Side-chain swaps in a minibinder against a Flavobacterium response regulator

The binder covers a mostly helical patch on a response regulator from Flavobacterium sp. One target helix presents tyrosine, phenylalanine and leucine side chains beside a positively charged arginine and lysine, while a neighbouring segment adds a proline and two methionines.

Target sequence: MAKEIKSILLIEDDLAINYFHKRLFLKLEISNSVLPFFNVSDALKELVNLNTTLSKNDLVFIFLDINMPEIDGWSFLEEFDKIRSTLIGEFKIFFLSGSINPEDIEKAKNNNLVTNYYAKPLMMEGILELKEIYS

Starting binder, 80 residues: MISEEVIKILDRLIELIFDVEMKGKFSEDDRKKIEKLLKMLAEENGVHDDLAEIIKALRSGNPEELVYAVIKLINKIFQR

In silico complex, binder last:
Amino acid sequence: MAKEIKSILLIEDDLAINYFHKRLFLKLEISNSVLPFFNVSDALKELVNLNTTLSKNDLVFIFLDINMPEIDGWSFLEEFDKIRSTLIGEFKIFFLSGSINPEDIEKAKNNNLVTNYYAKPLMMEGILELKEIYS
Amino acid sequence: MISEEVIKILDRLIELIFDVEMKGKFSEDDRKKIEKLLKMLAEENGVHDDLAEIIKALRSGNPEELVYAVIKLINKIFQR
């Protein structure tokens, strides 16, 4: 049974990057629901709301900027981990970084919640593999 | 406050950039369409300095440079 990508959550405080990524994912038609968030708190609220409509075959992508200056992206992972056992669907978390910091990349590789990491901005070519893997 | 006309033009520009990125190169038709949209944006929003960078990216033929230039333009538009 093929999993449906029910929603894509974009957690990014840079308005231009967030807008560009929303248009990218809509163009790729990976999901009909692309939800931009400019802070961790609003994203977590929507994640809880979204969970009320998920089935176990539903897939949710979360693209998380780890280098937001006012918001610790790592705190999203901590809060997500606290609620993960109550969530019904499957969640894939991808880190985004505008600045390559080897320590952050190594930390992401060692975190079981993180599926992959990408440089910002996301390029169409770099994302097409996700469509092939998960659709 | 950003007008609906500016947003529509911006979305069309972004759509064309995705098409160019998929092809990996610029056609002459692509260049003409992008230049027309930039002219429309300049008249609606007055962001002439940012348009020069996009024009440079068009001349280079590098889709990645065009993406970076357009993100800078989006940033300027949203800061208004």

All structures and outcomes here are computed predictions, with no affinity measurements behind them.

At the start, binder helix 1 runs across the target's Tyr19, Phe20, Arg23, Lys27 and Met124. Binder helix 4 lies alongside, reaching from the target's Leu15 to its Met123. Every swap is in the binder, and each variant is compared with the parent sequence, meaning the best design so far.

1. Q: What does Asp11→Gln do?
A: Computed binding goes down sharply. In the parent sequence, Asp11 on helix 1 hydrogen-bonds to target Tyr19 and forms a salt bridge with target Arg23. With glutamine, the binder cannot be placed reliably. The longer, neutral side chain probably lacks the charge and geometry this pair needs.

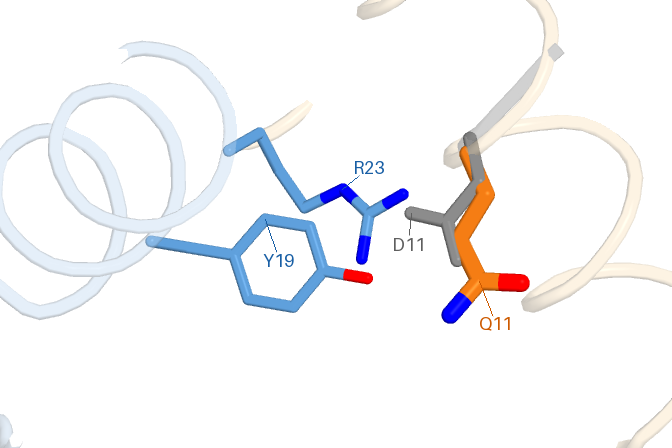
Asp11→Gln is overlaid on the parent's pose, with the old side chain gray, the new one orange, and target Tyr19 and Arg23 blue. These views use one predicted model apiece and draw its polar contacts as dashes; a bond that most other predictions lack is treated as absent in the text.

2. Q: How does Phe18→Glu fare?
A: It ranks far lower. From helix 1, Phe18 contacts the target's Phe20, Arg23, Leu24, Lys27 and Met124. Glutamate loses the first two, and binder Ile74 also parts from target Phe20. Placing a carboxylate among hydrophobic groups is likely costly, even with positive charges nearby.

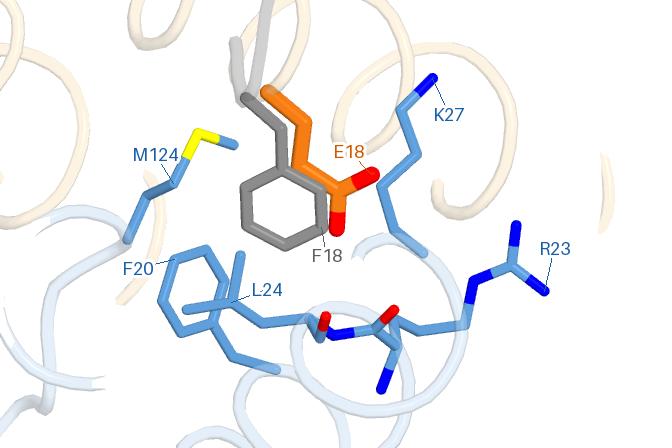
Phe18→Glu is shown with target Phe20, Arg23, Leu24, Lys27 and Met124.

3. Q: What follows from Glu15→Trp?
A: The modelled interface deteriorates. Glu15 on binder helix 1 forms a salt bridge with target Lys27, whereas tryptophan only rests against that lysine. The large ring apparently does not make up for the charge pair.

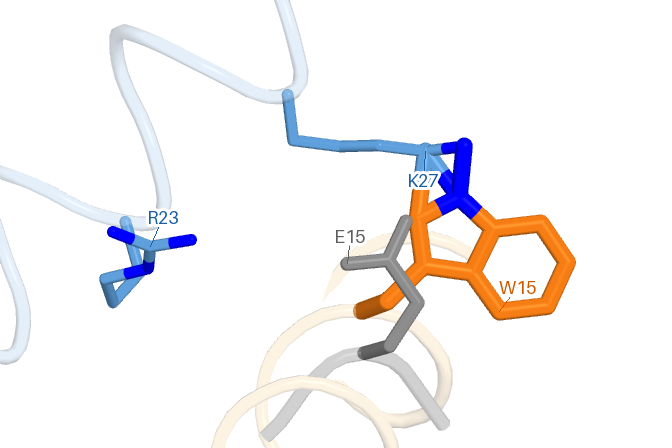
Glu15→Trp appears beside target Arg23 and Lys27.

4. Q: What about Phe18→Trp?
A: This swap is predicted to be harmful. Tryptophan touches the same target residues as phenylalanine, but binder Ile74 loses target Phe20 while binder Phe78 gains target Ala16. The bulkier ring may disturb how helix 4 sits.

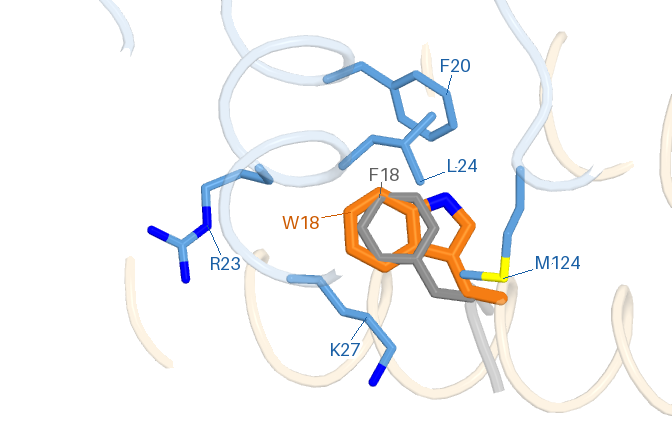
Phe18→Trp is drawn among target Phe20, Arg23, Leu24, Lys27 and Met124.

5. Q: What is the effect of Glu64→Lys?
A: It is predicted to be harmless, ranking about level, and is not kept. Either side chain on binder helix 4 lies against target Met123. Since methionine is uncharged, this contact plausibly depends little on the sign of the charge.

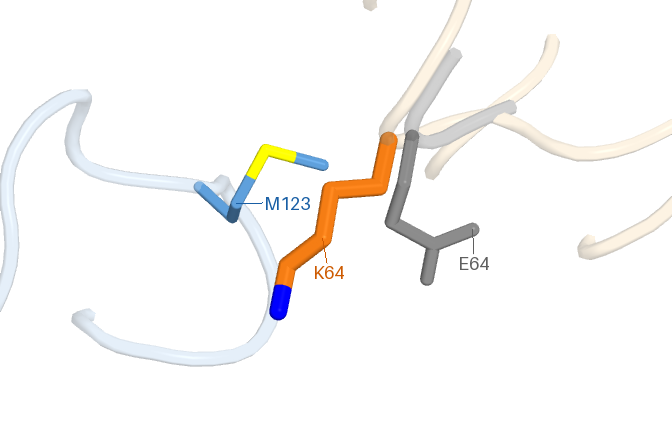
Glu64→Lys is shown next to target Met123.

6. Q: What happens with Asp19→Trp, Val67→Phe and Ile71→Phe together?
A: The variant ranks far lower. In the parent sequence, Asp19 pairs with target Lys27, while Val67 and Ile71 flank target Phe20. No dependable arrangement emerges for the new complex. Crowding by the rings or loss of the salt bridge could be responsible, but the swaps cannot be judged separately.

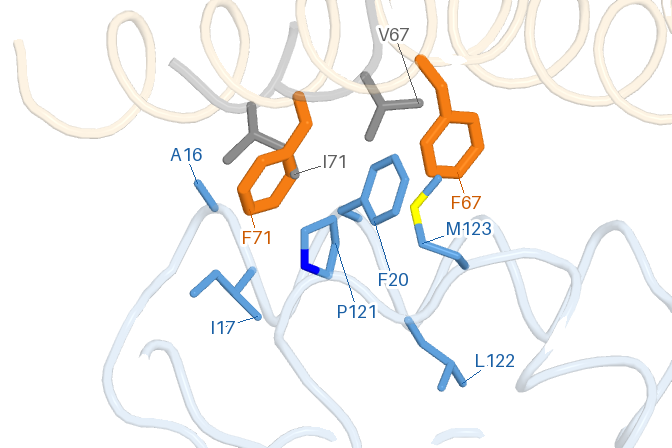
Ile71→Phe and Val67→Phe appear with target residues including Phe20, Pro121 and Met123.

7. Q: How do Glu15→Phe, Phe18→Tyr and Ile71→Val fare in combination?
A: The modelled interface deteriorates greatly. Target Lys27 loses its salt bridges to binder positions 15 and 19, though the new Phe15 touches it. Binder Tyr18 retains only target Leu24 and Met124. Helix 4 gains contacts, including Val71 with target Ile17, but these seem not to offset the losses on helix 1. No single swap can be blamed.

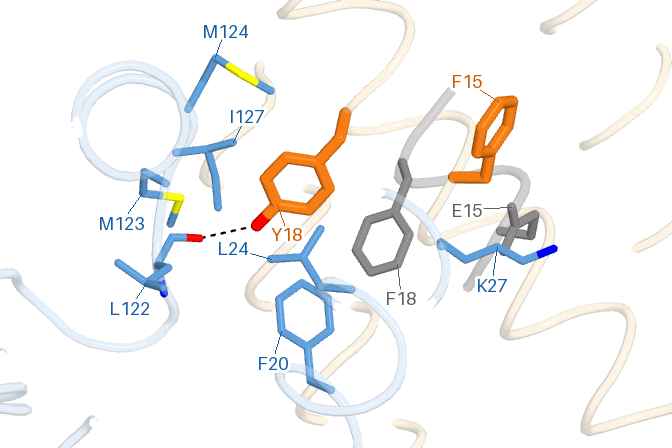
Phe18→Tyr and Glu15→Phe are drawn with target residues including Phe20, Leu24, Lys27 and Met124.

8. Q: What comes of Ile14→Leu, Phe18→Ile and Ile71→Asn?
A: Computed binding drops steeply. All three original binder residues touch target Phe20, and the variant's position on the target is uncertain. Reshaping two hydrophobic side chains while making a third polar may spoil the fit around that ring, though each swap's share is unknown.

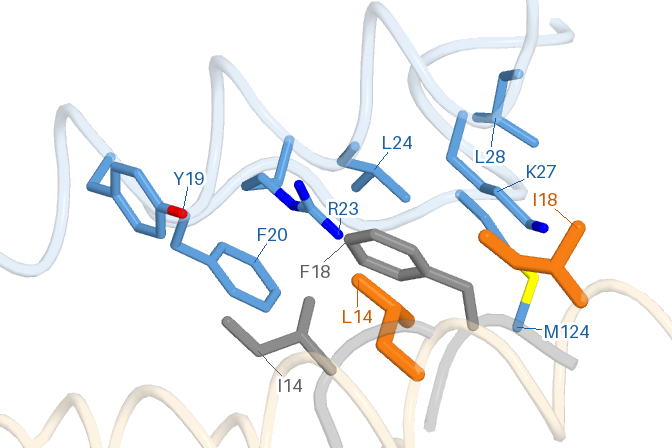
Phe18→Ile and Ile14→Leu appear with target residues including Tyr19, Phe20, Arg23 and Leu24.

9. Q: Where does Phe78→Leu rank?
A: It ranks lower. On binder helix 4, leucine still meets target Leu15 and Tyr19, and binder Asn75 gains target Ala16. The contacts alone do not explain the decline; perhaps a broad ring covers this end of the patch more fully.

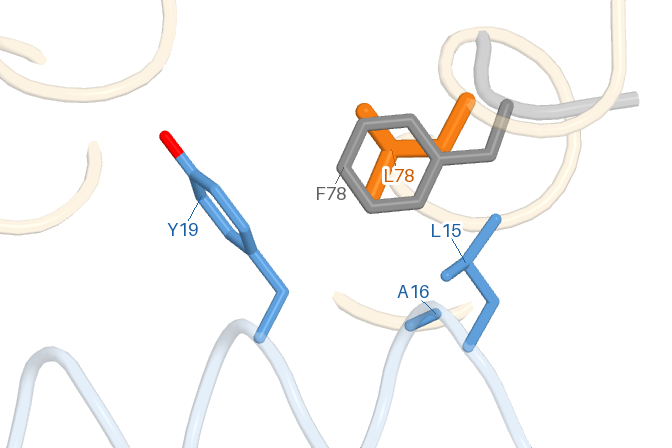
Phe78→Leu is shown beside target Leu15, Ala16 and Tyr19.

10. Q: What does Ile71→Val do alone?
A: Computed binding goes down. Valine keeps target Phe20 and Pro121 and adds Ile17, and binder Asn75 gains a hydrogen bond to target Asp14. However, binder Ile74 loses target Phe20. Removing one carbon may loosen the packing at that ring despite the new contacts.

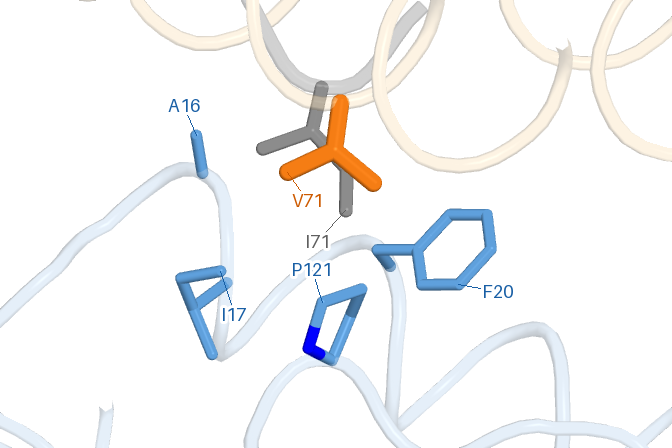
Ile71→Val is drawn with target Ala16, Ile17, Phe20 and Pro121.

11. Q: How does Phe18→Met fare?
A: It is predicted to be helpful, and this variant becomes the parent sequence. Methionine preserves the contacts with target Phe20, Arg23, Leu24, Lys27 and Met124, and binder Val70 now reaches target Phe20 too. A flexible hydrophobic chain may fit here more easily than a rigid ring, without the cost of glutamate's charge.

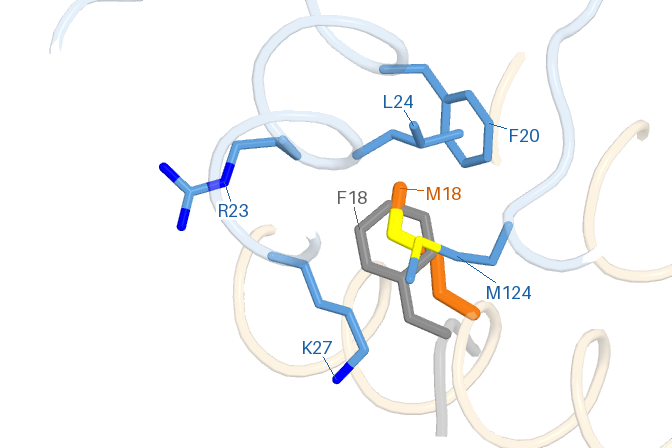
Phe18→Met appears among target Phe20, Arg23, Leu24, Lys27 and Met124.

12. Q: What follows from Ile14→Leu, Glu21→Gln and Gly46→Glu?
A: The modelled interface improves, and all three swaps enter the parent sequence. Binder Leu14 keeps target Tyr19 and Arg23 but leaves Phe20. Binder Gln21 rests on target Met124, giving up a hydrogen bond to its backbone and a contact with Met123, but no longer puts a negative charge near target Glu125. Position 46, on helix 3, has no lasting target contact either way. Target Tyr19 gains packing from binder Leu10 and a hydrogen bond from binder Asp11's backbone, while binder Tyr68 leaves the interface. Reduced repulsion may contribute, but no swap is isolated.

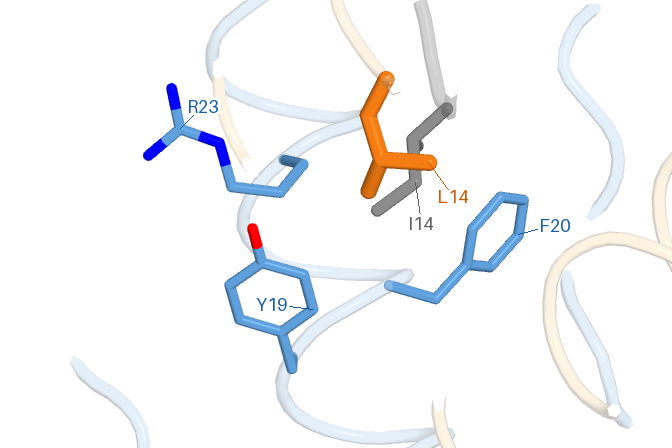
Ile14→Leu is shown with target Tyr19, Phe20 and Arg23.

13. Q: What does Phe78→Leu do in this parent sequence?
A: The variant ranks far lower. Binder Phe78 here covers target Leu15, Ala16 and Tyr19, and with leucine no trustworthy placement is found. The swap is unfavorable in both backgrounds, suggesting that the ring's size or flatness matters.

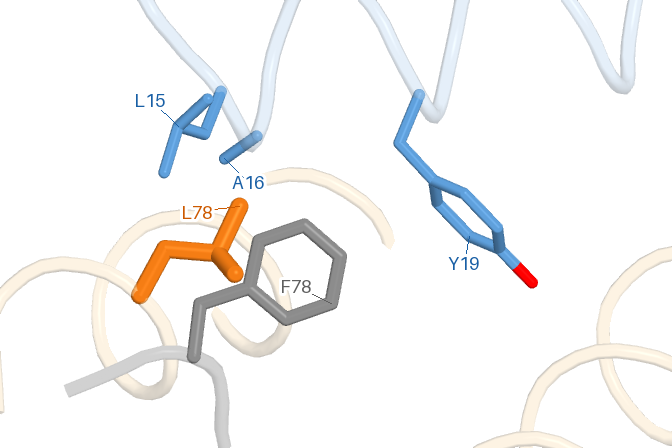
Phe78→Leu is overlaid on the parent's pose beside target Leu15, Ala16 and Tyr19.

14. Q: What about Lys23→Asp, Leu37→Val and Ile74→Met?
A: Together they are predicted to be harmful. Binder positions 23 and 37 make no consistent target contact before or after. Binder Met74 holds target Ala16 and Tyr19 but loses Phe20, and binder Asp11's backbone hydrogen bond disappears. These losses may matter, although the other two swaps could affect the binder's own fold.

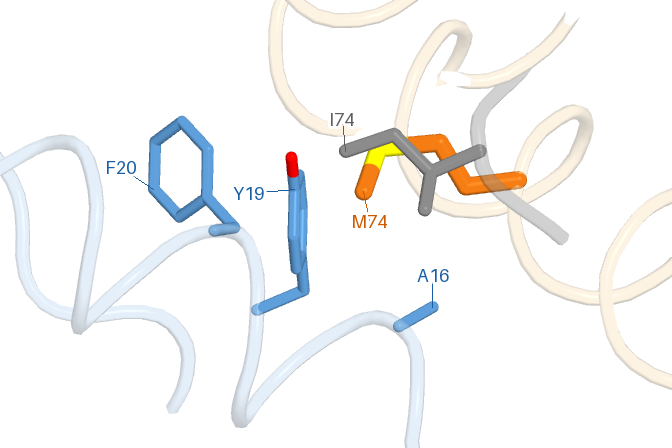
Ile74→Met is drawn with target Ala16, Tyr19 and Phe20.

15. Q: What happens with Val6→Thr, Met18→Phe and Met22→Glu?
A: Computed binding is essentially unchanged, and the parent sequence stays. Binder position 6 has no regular target partner, and Phe18 meets the same residues as methionine. Binder Glu22 keeps target Met124 but loses Lys27 and Leu28. Binder Glu15 loses its salt bridge, while binder Tyr68 regains target Pro121. The contacts do not explain why this balances out.

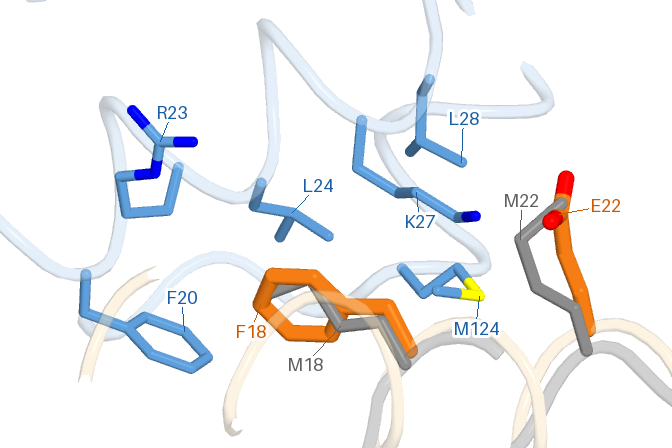
Met18→Phe and Met22→Glu appear with target residues including Phe20, Lys27, Leu28 and Met124.

16. Q: What is the effect of Asp11→Ser?
A: It is predicted to be very harmful. Binder Asp11 hydrogen-bonds to target Tyr19 through both backbone and side chain and pairs with target Arg23. With serine, the binding arrangement becomes uncertain. Short serine and long glutamine are both polar yet both rank far lower, which points to a need for aspartate's charge and reach.

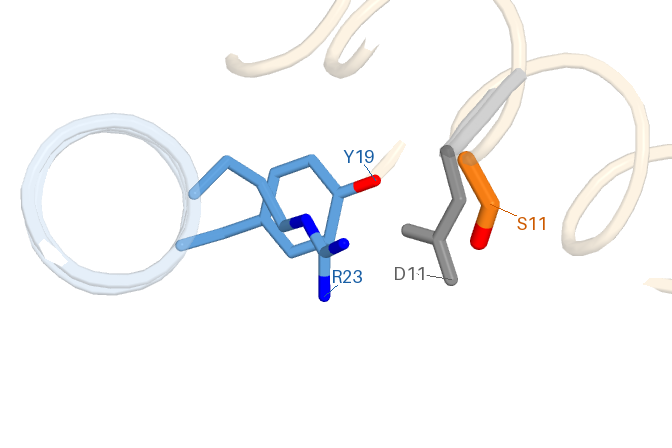
Asp11→Ser is overlaid on the parent's pose near target Tyr19 and Arg23.

The best design overall carries Ile14→Leu, Phe18→Met, Glu21→Gln and Gly46→Glu. It ranks higher than the start, and its interface is modelled with confidence.

Final binder: MISEEVIKILDRLLELIMDVQMKGKFSEDDRKKIEKLLKMLAEENEVHDDLAEIIKALRSGNPEELVYAVIKLINKIFQR

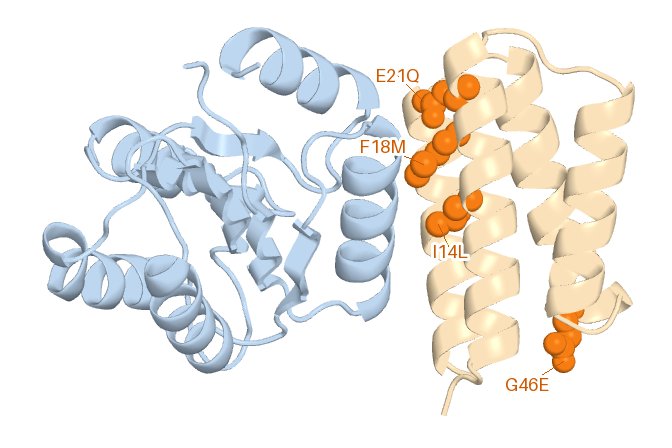
The whole final complex shows the target in pale blue and the binder in pale orange, with side chains that differ from the start as orange spheres.

Against this target, the predictions favor a hydrophobic centre bordered by acidic side chains. On binder helix 1, Asp11 serves target Tyr19 and Arg23, while the binder's Glu15 and Asp19 face target Lys27. Position 18 suits methionine, with phenylalanine workable. Leucine at 14 and neutral glutamine at 21 are favored only as part of a combination. On helix 4, the binder's Val67, Ile71 and Ile74 supply aliphatic packing around target Phe20, and binder Phe78 supplies an aromatic ring at target Leu15 and Tyr19. Position 64 accepts either charge.

The predictions argue against removing the charge at binder position 11, placing tryptophan at 15, placing glutamate or tryptophan at 18, and shrinking the side chain at 71 or 78.